# Fitting an antibody to the strands and helices of a GIY-YIG domain

This site on a GIY-YIG domain-containing protein poses a mixed chemical problem. Exposed strands offer backbone hydrogen bonds and hydrophobic side chains, while a nearby helix places positive and negative charges close together. An antibody Fv must accommodate both surfaces at once.

Target: MEEFVVYILYSEKFNKNYTGFTSNLIERFKSHNRLEAKGYTLKFRPWKVIHLEFFNSKSEAMKREKYLKTGIGREFIKDLIQKL

Starting Fv: VH: DVQLQESGPSLVKPSQTLSLTCSVTGDSITNGAWSWIRKFPGNRLEYMGYVDSEGDTYYNPSLKSRISITRDTSKNQYYLDLNSVTTEDTATYYCANFSGRYWGQGTLVTVSA VL: DIVLTQSPATLSVTPGNSVSLSCRASQSVTNLLHWYQQKSHESPRLLIKAASSRESGIPSRFSGSGSGTDFTLSINSVETEDFGMYFCQQGFGDPFTFGGGTKLEIK

Folding the sequences together gives this model.
Amino acid sequence: MEEFVVYILYSEKFNKNYTGFTSNLIERFKSHNRLEAKGYTLKFRPWKVIHLEFFNSKSEAMKREKYLKTGIGREFIKDLIQKL
Amino acid sequence: DVQLQESGPSLVKPSQTLSLTCSVTGDSITNGAWSWIRKFPGNRLEYMGYVDSEGDTYYNPSLKSRISITRDTSKNQYYLDLNSVTTEDTATYYCANFSGRYWGQGTLVTVSA
Amino acid sequence: DIVLTQSPATLSVTPGNSVSLSCRASQSVTNLLHWYQQKSHESPRLLIKAASSRESGIPSRFSGSGSGTDFTLSINSVETEDFGMYFCQQGFGDPFTFGGGTKLEIK
């Protein structure tokens, strides 16, 4: 059974956050921090992982990622960052 | 099924280098990250460091001047070198994958004159 | 270093009863807190990852909760094979650190 992870990254330097999901967290984290050639995650390096949630299906991980990108989800992330 | 096995000396003299091997079967070490963790007498655990799928390393700052973690992908092994040991380095040493799902059985290393 | 304080140091329980083990962090570790079991002469066994996610193959009587600085491992209806040491470990700070452990023993 393949495992999927929804992750939240935080850039303390720029006070920015990023939400994604992956089946390989280490590879994906390195891509965001050093391999991505352009885009949002390149702009706000460095990143730190601040939250993980695990799922046994891609569809449930995608559903949770979508939720975290809504207004209510953004409030959850804001609260998480404030408590750092 | 992934299995890890520590090997190396059980007795090391002070000021020498402690060197251990972790042999991995059931998966390629290029597919993940691989850790060393030790347990001191009295049940205190310490995370020593890891080597990732590309060969990059992370070391616990308390050990950074003394520790080296390397690998040999052709043998599917990774290694711990801890320099300039003292009796305070006496512990059971474990290799484990980064997520902590798979552990070796552990090997006791005693540092004694 | 982030200090993880586990309490109680020893917990005596009759099989069939439920228990809760505490892990408190000296600063927030977000939800990057993991629980391990270690029995005598065995390697650690991962039980719970990221505060509440049960690892594959772990019985459902084990559950985890908490975030930030206060975390709990709960064992519902303790079985005889559950006796041993329990450690929490944080994966947020540098370095990663472990708690001092809780010994679960038969009453």

Every structure here is modelled, and every reported effect is a computed assessment of the interface, not a measurement. H: and L: mark the antibody's heavy and light chains, each numbered sequentially; residues without a prefix belong to the target. Each mutant is built from and compared with the current lead, initially the starting Fv.

## The strand backbone and the acidic CDR-H2 loop

For H:D56S with L:T30I and L:N31S, predicted binding to the target is far lower. In the lead, H:D56 forms salt bridges with K30 and R34, while L:T30 and L:N31 in CDR-L1 hydrogen-bond to the backbone of I50 and L52. The mutant has no reliable pose, so its contacts are unknown, but losing a charge and a hydroxyl while shortening the asparagine could weaken both regions.

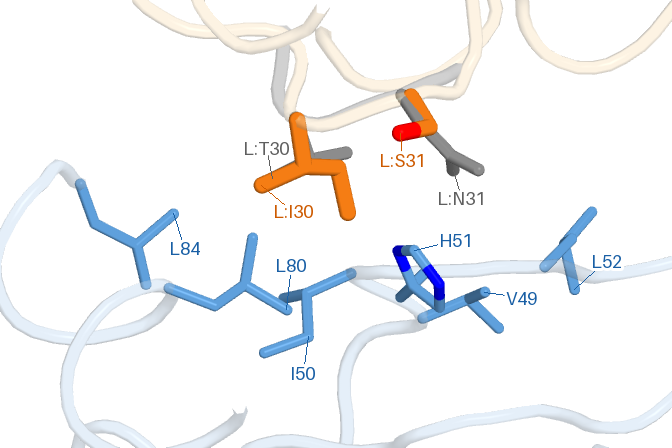
L:T30I and L:N31S are laid onto the lead's pose near I50, H51 and L52, with old side chains gray, new ones orange and target residues blue. Here and below, any dashes link polar atoms that lie close in one sampled model; only those that persist from model to model count as bonds in the text.

Set against the current lead, the H:D52S, L:S28I, L:A50M mutant is predicted to bind far more weakly. H:D52 normally pairs with K30, L:S28 grazes K83, and L:A50 in CDR-L2 rests against L52 and F54. No dependable complex emerges. Serine cannot keep the salt bridge, and methionine may crowd a space that suits alanine.

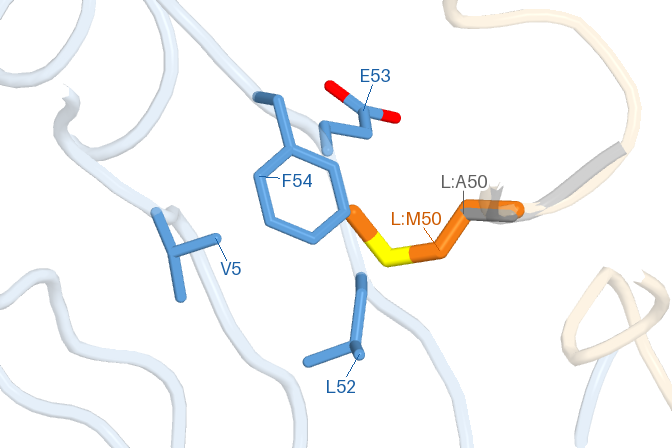
L:A50M is laid onto the lead's pose beside L52, E53 and F54.

Grafting L:T30S, L:N31I and L:G93S onto the current lead greatly loosens its predicted grip, leaving its placement uncertain. Serine retains threonine's hydroxyl but lacks the methyl that can pack against I50. Isoleucine has no amide to offer the L52 backbone. L:G93 in CDR-L3 has no steady target contact, so its part is unclear.

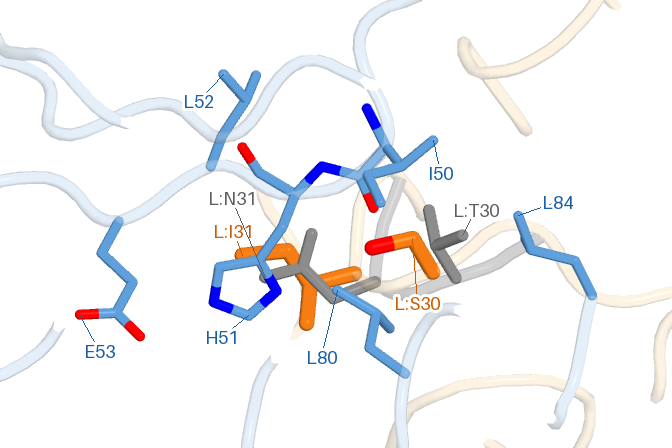
L:N31I and L:T30S are superimposed on the lead's pose near I50, H51 and L52.

Together, H:D56P, L:K49S and L:S53P severely impair predicted binding. The framework residue L:K49 forms a salt bridge with E3 and, like L:S53, lies against F54. With no trustworthy pose, the cause can only be inferred: charges disappear from both chains, and two prolines may distort their loops.

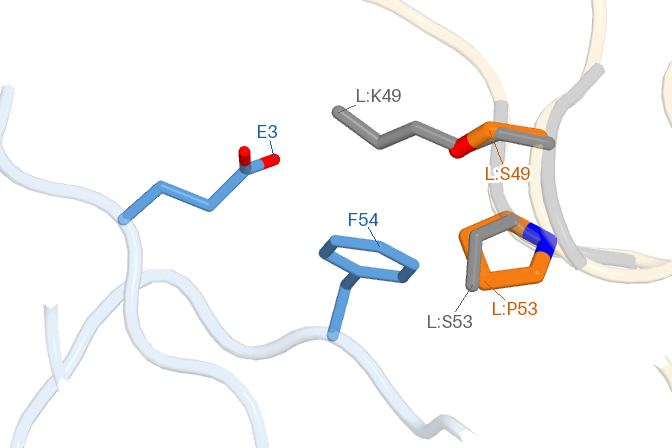
L:K49S and L:S53P are laid onto the lead's pose beside E3 and F54.

For L:T30Q, L:N31H and L:A50I, computed binding is much lower, and the model cannot settle on an arrangement. Glutamine and histidine can donate hydrogen bonds, but their geometry may not suit the I50 and L52 backbone. Isoleucine also adds bulk where alanine meets L52 and F54.

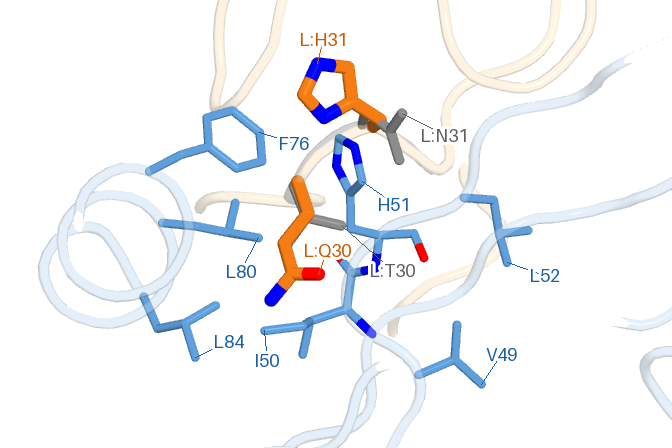
L:T30Q and L:N31H are shown on the lead's pose near I50, H51 and L52.

## The hydrophobic contacts

Compared with the current lead, the H:D56E, H:F98W, L:L32Y mutant is far inferior in predicted binding. In the lead, H:F98 in CDR-H3 covers the helix residue I26, and L:L32 in CDR-L1 touches V49 and L52. All three replacements are larger, and glutamate preserves the charge facing K30 and R34. Crowding is plausible, though no reliable pose confirms it.

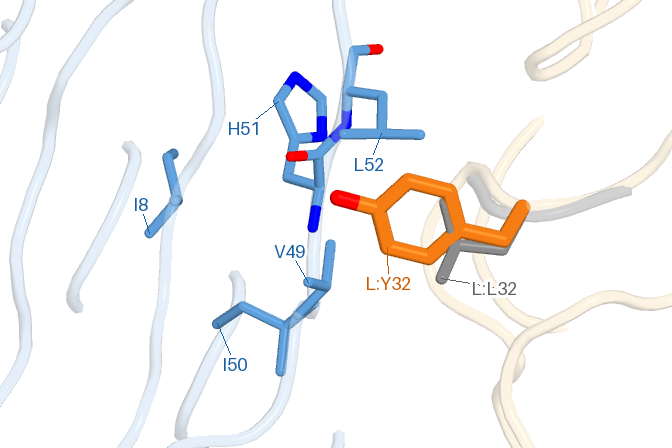
L:L32Y is laid onto the lead's pose near V49, I50, H51 and L52.

Adding H:E54Q, H:F98Y and L:L32A sharply loosens the modelled grip and leaves the complex ill defined. Glutamine gives up the salt bridge from H:E54 to K30, tyrosine brings a hydroxyl near the nonpolar I26, and alanine removes most of the side chain that meets V49 and L52. Their separate effects cannot be distinguished.

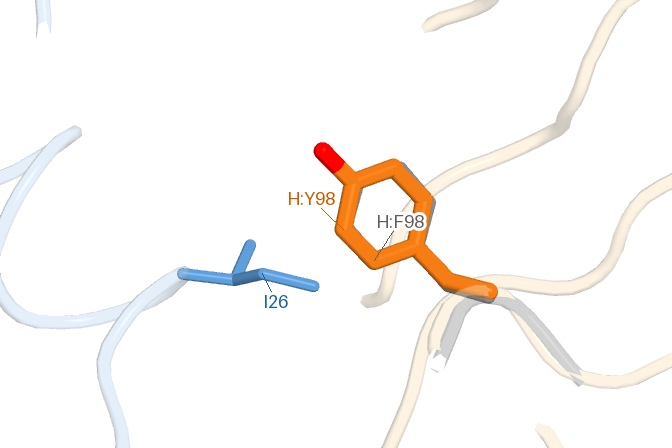
H:F98Y is superimposed on the lead's pose beside I26.

When introduced into this binder, H:F98L, L:T30R and L:F92L greatly impair predicted binding. L:F92 in CDR-L3 lies against K48 and I50 and hydrogen-bonds to K48 through its own backbone. The new contacts are uncertain, but leucines may cover less of I26 and I50 than the rings do, and arginine is a poor mimic of threonine.

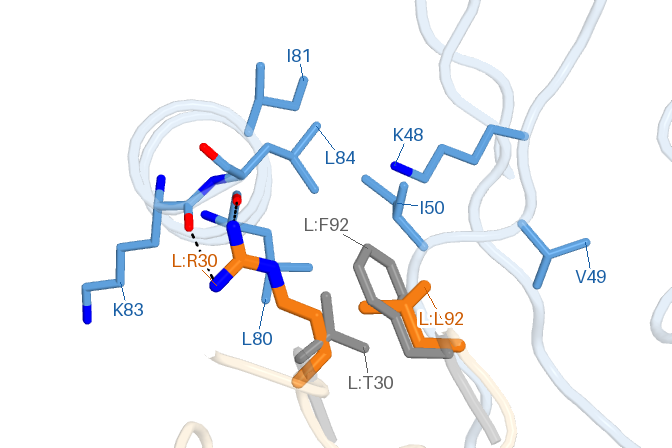
L:T30R and L:F92L are shown near K48, V49 and I50.

For L:T30R with L:A50L and L:S53T, expected binding is far lower, with no credible placement. The hydroxyl directed at the I50 backbone is lost, while both CDR-L2 residues facing F54 grow. Extra nonpolar surface presumably helps only where there is room for it.

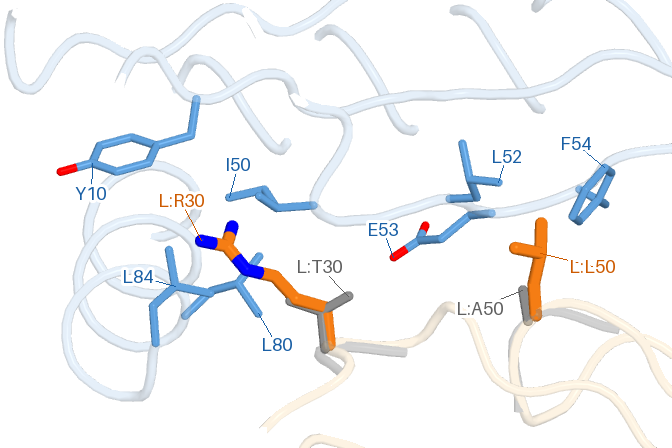
L:T30R and L:A50L are laid onto the lead's pose near I50, L52 and F54.

## The target's termini and the charged contacts

Set against the current lead, the L:S28Y, L:K49R, L:F92W mutant is predicted to bind less well. Tyrosine turns a glancing contact with K83 into packing against K83 and L84, and arginine keeps the contacts with E3 and F54. Tryptophan still covers K48 and I50 and reaches L84, but the backbone hydrogen bond to K48 disappears. That loss may outweigh the added packing.

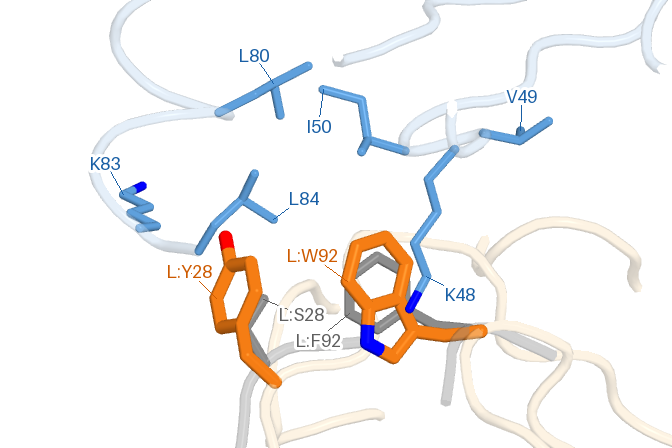
L:F92W and L:S28Y are shown with K48, I50, K83 and L84.

Grafting on H:A33M, L:K49M and L:A50K drastically loosens the predicted grip, and no firm pose results. H:A33 in CDR-H1 only brushes I26, so methionine's effect there is hard to judge. The light chain's lysine effectively moves one position, leaving its partner E3 for a potentially cramped, nonpolar site against L52 and F54.

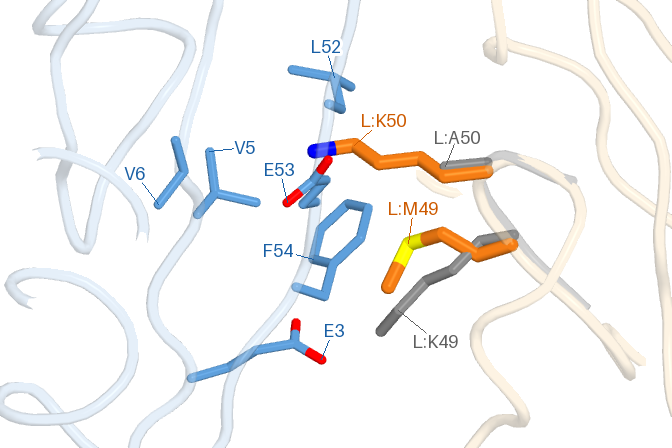
L:A50K and L:K49M are laid onto the lead's pose near E3, L52 and F54.

In combination, H:D52E, L:N31K and L:F92R severely impair computed binding. Glutamate lengthens the acid that pairs with K30, lysine replaces the amide bonded to L52, and arginine puts a positive charge near K48. Poor fit and repulsion are reasonable suspects, although the mutant's orientation is unresolved.

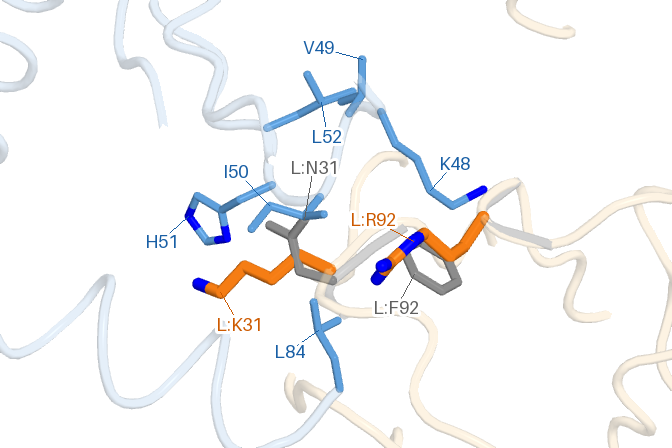
L:F92R and L:N31K are shown on the lead's pose near K48, I50, H51 and L52.

For H:E54Q, L:K49Y and L:A50I, predicted binding is much lower, again without a dependable structure. The edits neutralize partners of K30 and E3 and add bulk beside F54. Each enlargement of L:A50 has accompanied a large loss, suggesting limited space, though none is tested alone.

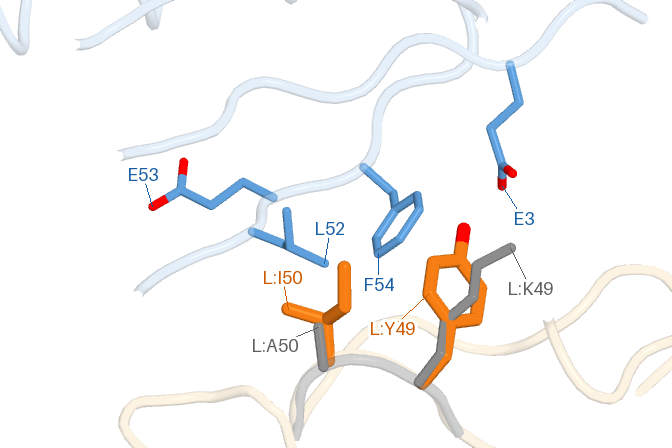
L:A50I and L:K49Y are laid onto the lead's pose near E3, L52 and F54.

Against the current lead, the H:D52W, L:T30V, L:F92Q mutant is far inferior in modelled binding and cannot be placed with confidence. Valine matches threonine's shape but cannot hydrogen-bond to the I50 backbone. Tryptophan removes an acid facing K30, and glutamine replaces a ring against I50, so the hydroxyl's importance remains an inference.

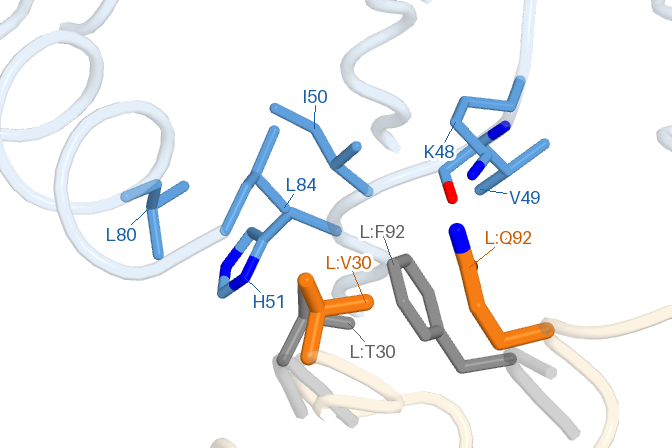
L:T30V and L:F92Q are shown near K48, V49 and I50.

## The helix face and the light-chain loops

Grafting H:E54S, L:S28N and L:S53Q onto the current lead improves its predicted grip, and this mutant becomes the lead. H:S54 trades the K30 salt bridge for side-chain and backbone hydrogen bonds to E27, a residue that glutamate would tend to repel. Nearby, H:S53 also bonds to E27 and H:Y50 meets I26, although H:D52 now lies close to E27's like charge. L:N28 goes from serine's light touch to a hydrogen bond with the K83 backbone. L:Q53 keeps the contact with F54, adds E53 and bonds to the F54 backbone. Any of these gains could contribute.

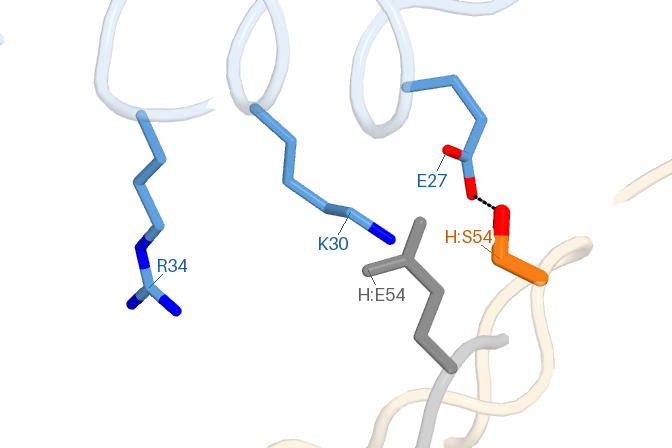
H:E54S is shown beside E27, K30 and R34.

Introduced into this new lead, L:N28Q, L:L32I and L:E55Y improve predicted binding, and all are carried forward. The longer L:Q28 keeps the K83 backbone bond and also touches L84. L:L32, which in the preceding lead contacts H51 and L52, gives way to an isoleucine nestled against V49, I50 and L52. L:Y55 scarcely reaches E3, so any benefit there probably comes from removing an acid next to an acid.

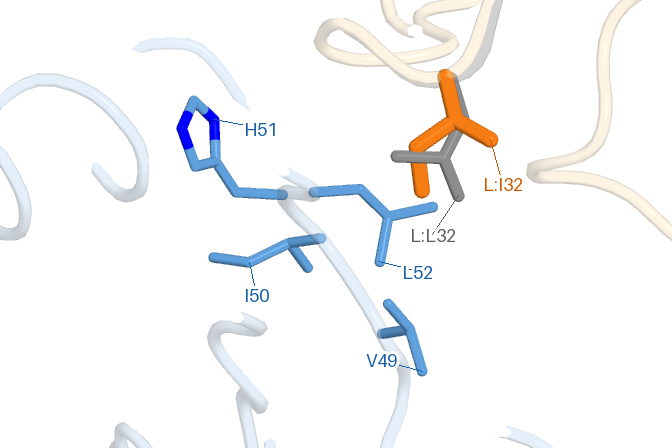
L:L32I is shown against V49, I50, H51 and L52.

For H:G32L, L:I32S and L:F92I, predicted binding is far lower. The heavy-chain position has no steady target contact before or after. L:S32 merely brushes L52, abandoning V49 and I50, while L:I92 only grazes V49 and loses both the K48 hydrogen bond and the packing against K48 and I50. Uncovering this hydrophobic patch is the likeliest explanation.

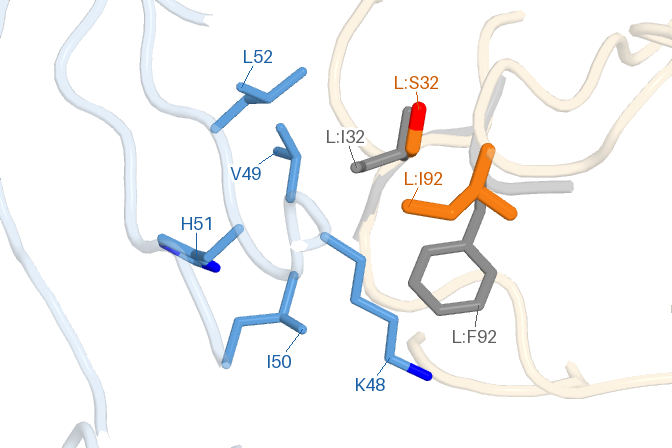
L:I32S and L:F92I are shown near K48, V49, I50 and L52.

## The complete interface

The best design overall carries H:E54S, L:S28Q, L:L32I, L:S53Q and L:E55Y relative to the start. It is predicted to bind better than the starting Fv, with moderate confidence in its modelled interface.

Final Fv: VH: DVQLQESGPSLVKPSQTLSLTCSVTGDSITNGAWSWIRKFPGNRLEYMGYVDSSGDTYYNPSLKSRISITRDTSKNQYYLDLNSVTTEDTATYYCANFSGRYWGQGTLVTVSA VL: DIVLTQSPATLSVTPGNSVSLSCRASQQVTNILHWYQQKSHESPRLLIKAASQRYSGIPSRFSGSGSGTDFTLSINSVETEDFGMYFCQQGFGDPFTFGGGTKLEIK

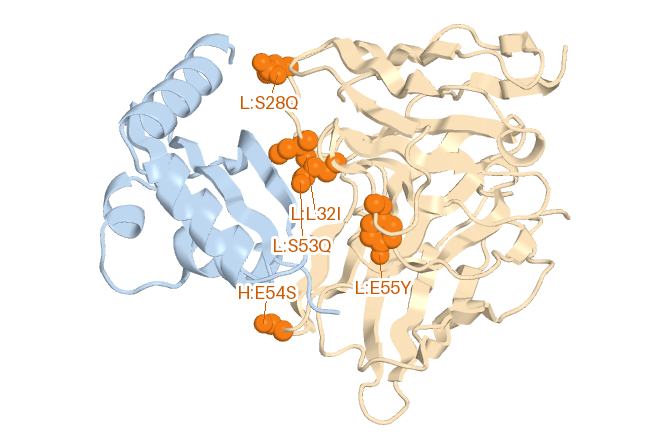
The final complex shows the target in pale blue, the binder in pale orange and side chains that differ from the start as orange spheres.

Because every mutant combines edits, the preferences at single positions are provisional. Along the strands, the predictions favor polar side chains that reach the target's backbone: L:T30 for I50, L:N31 for L52 and L:Q53 for F54, with L:Q28 doing the same for K83 in a helix. Around them they favor well-fitted nonpolar groups: isoleucine at L:32, phenylalanine at L:92 and a small alanine at L:50. L:K49 supplies the positive partner for E3.

On the helix bearing I26, the predictions favor H:F98 and H:Y50 against that residue, the aspartates H:D52 and H:D56 for K30, and small hydroxyl side chains at H:53 and H:54 for E27. They disfavor enlarging L:A50, replacing L:T30 or L:N31, and reducing the hydrophobic cover at L:32 and L:92, and they suggest avoiding further acids beside E3 or E27.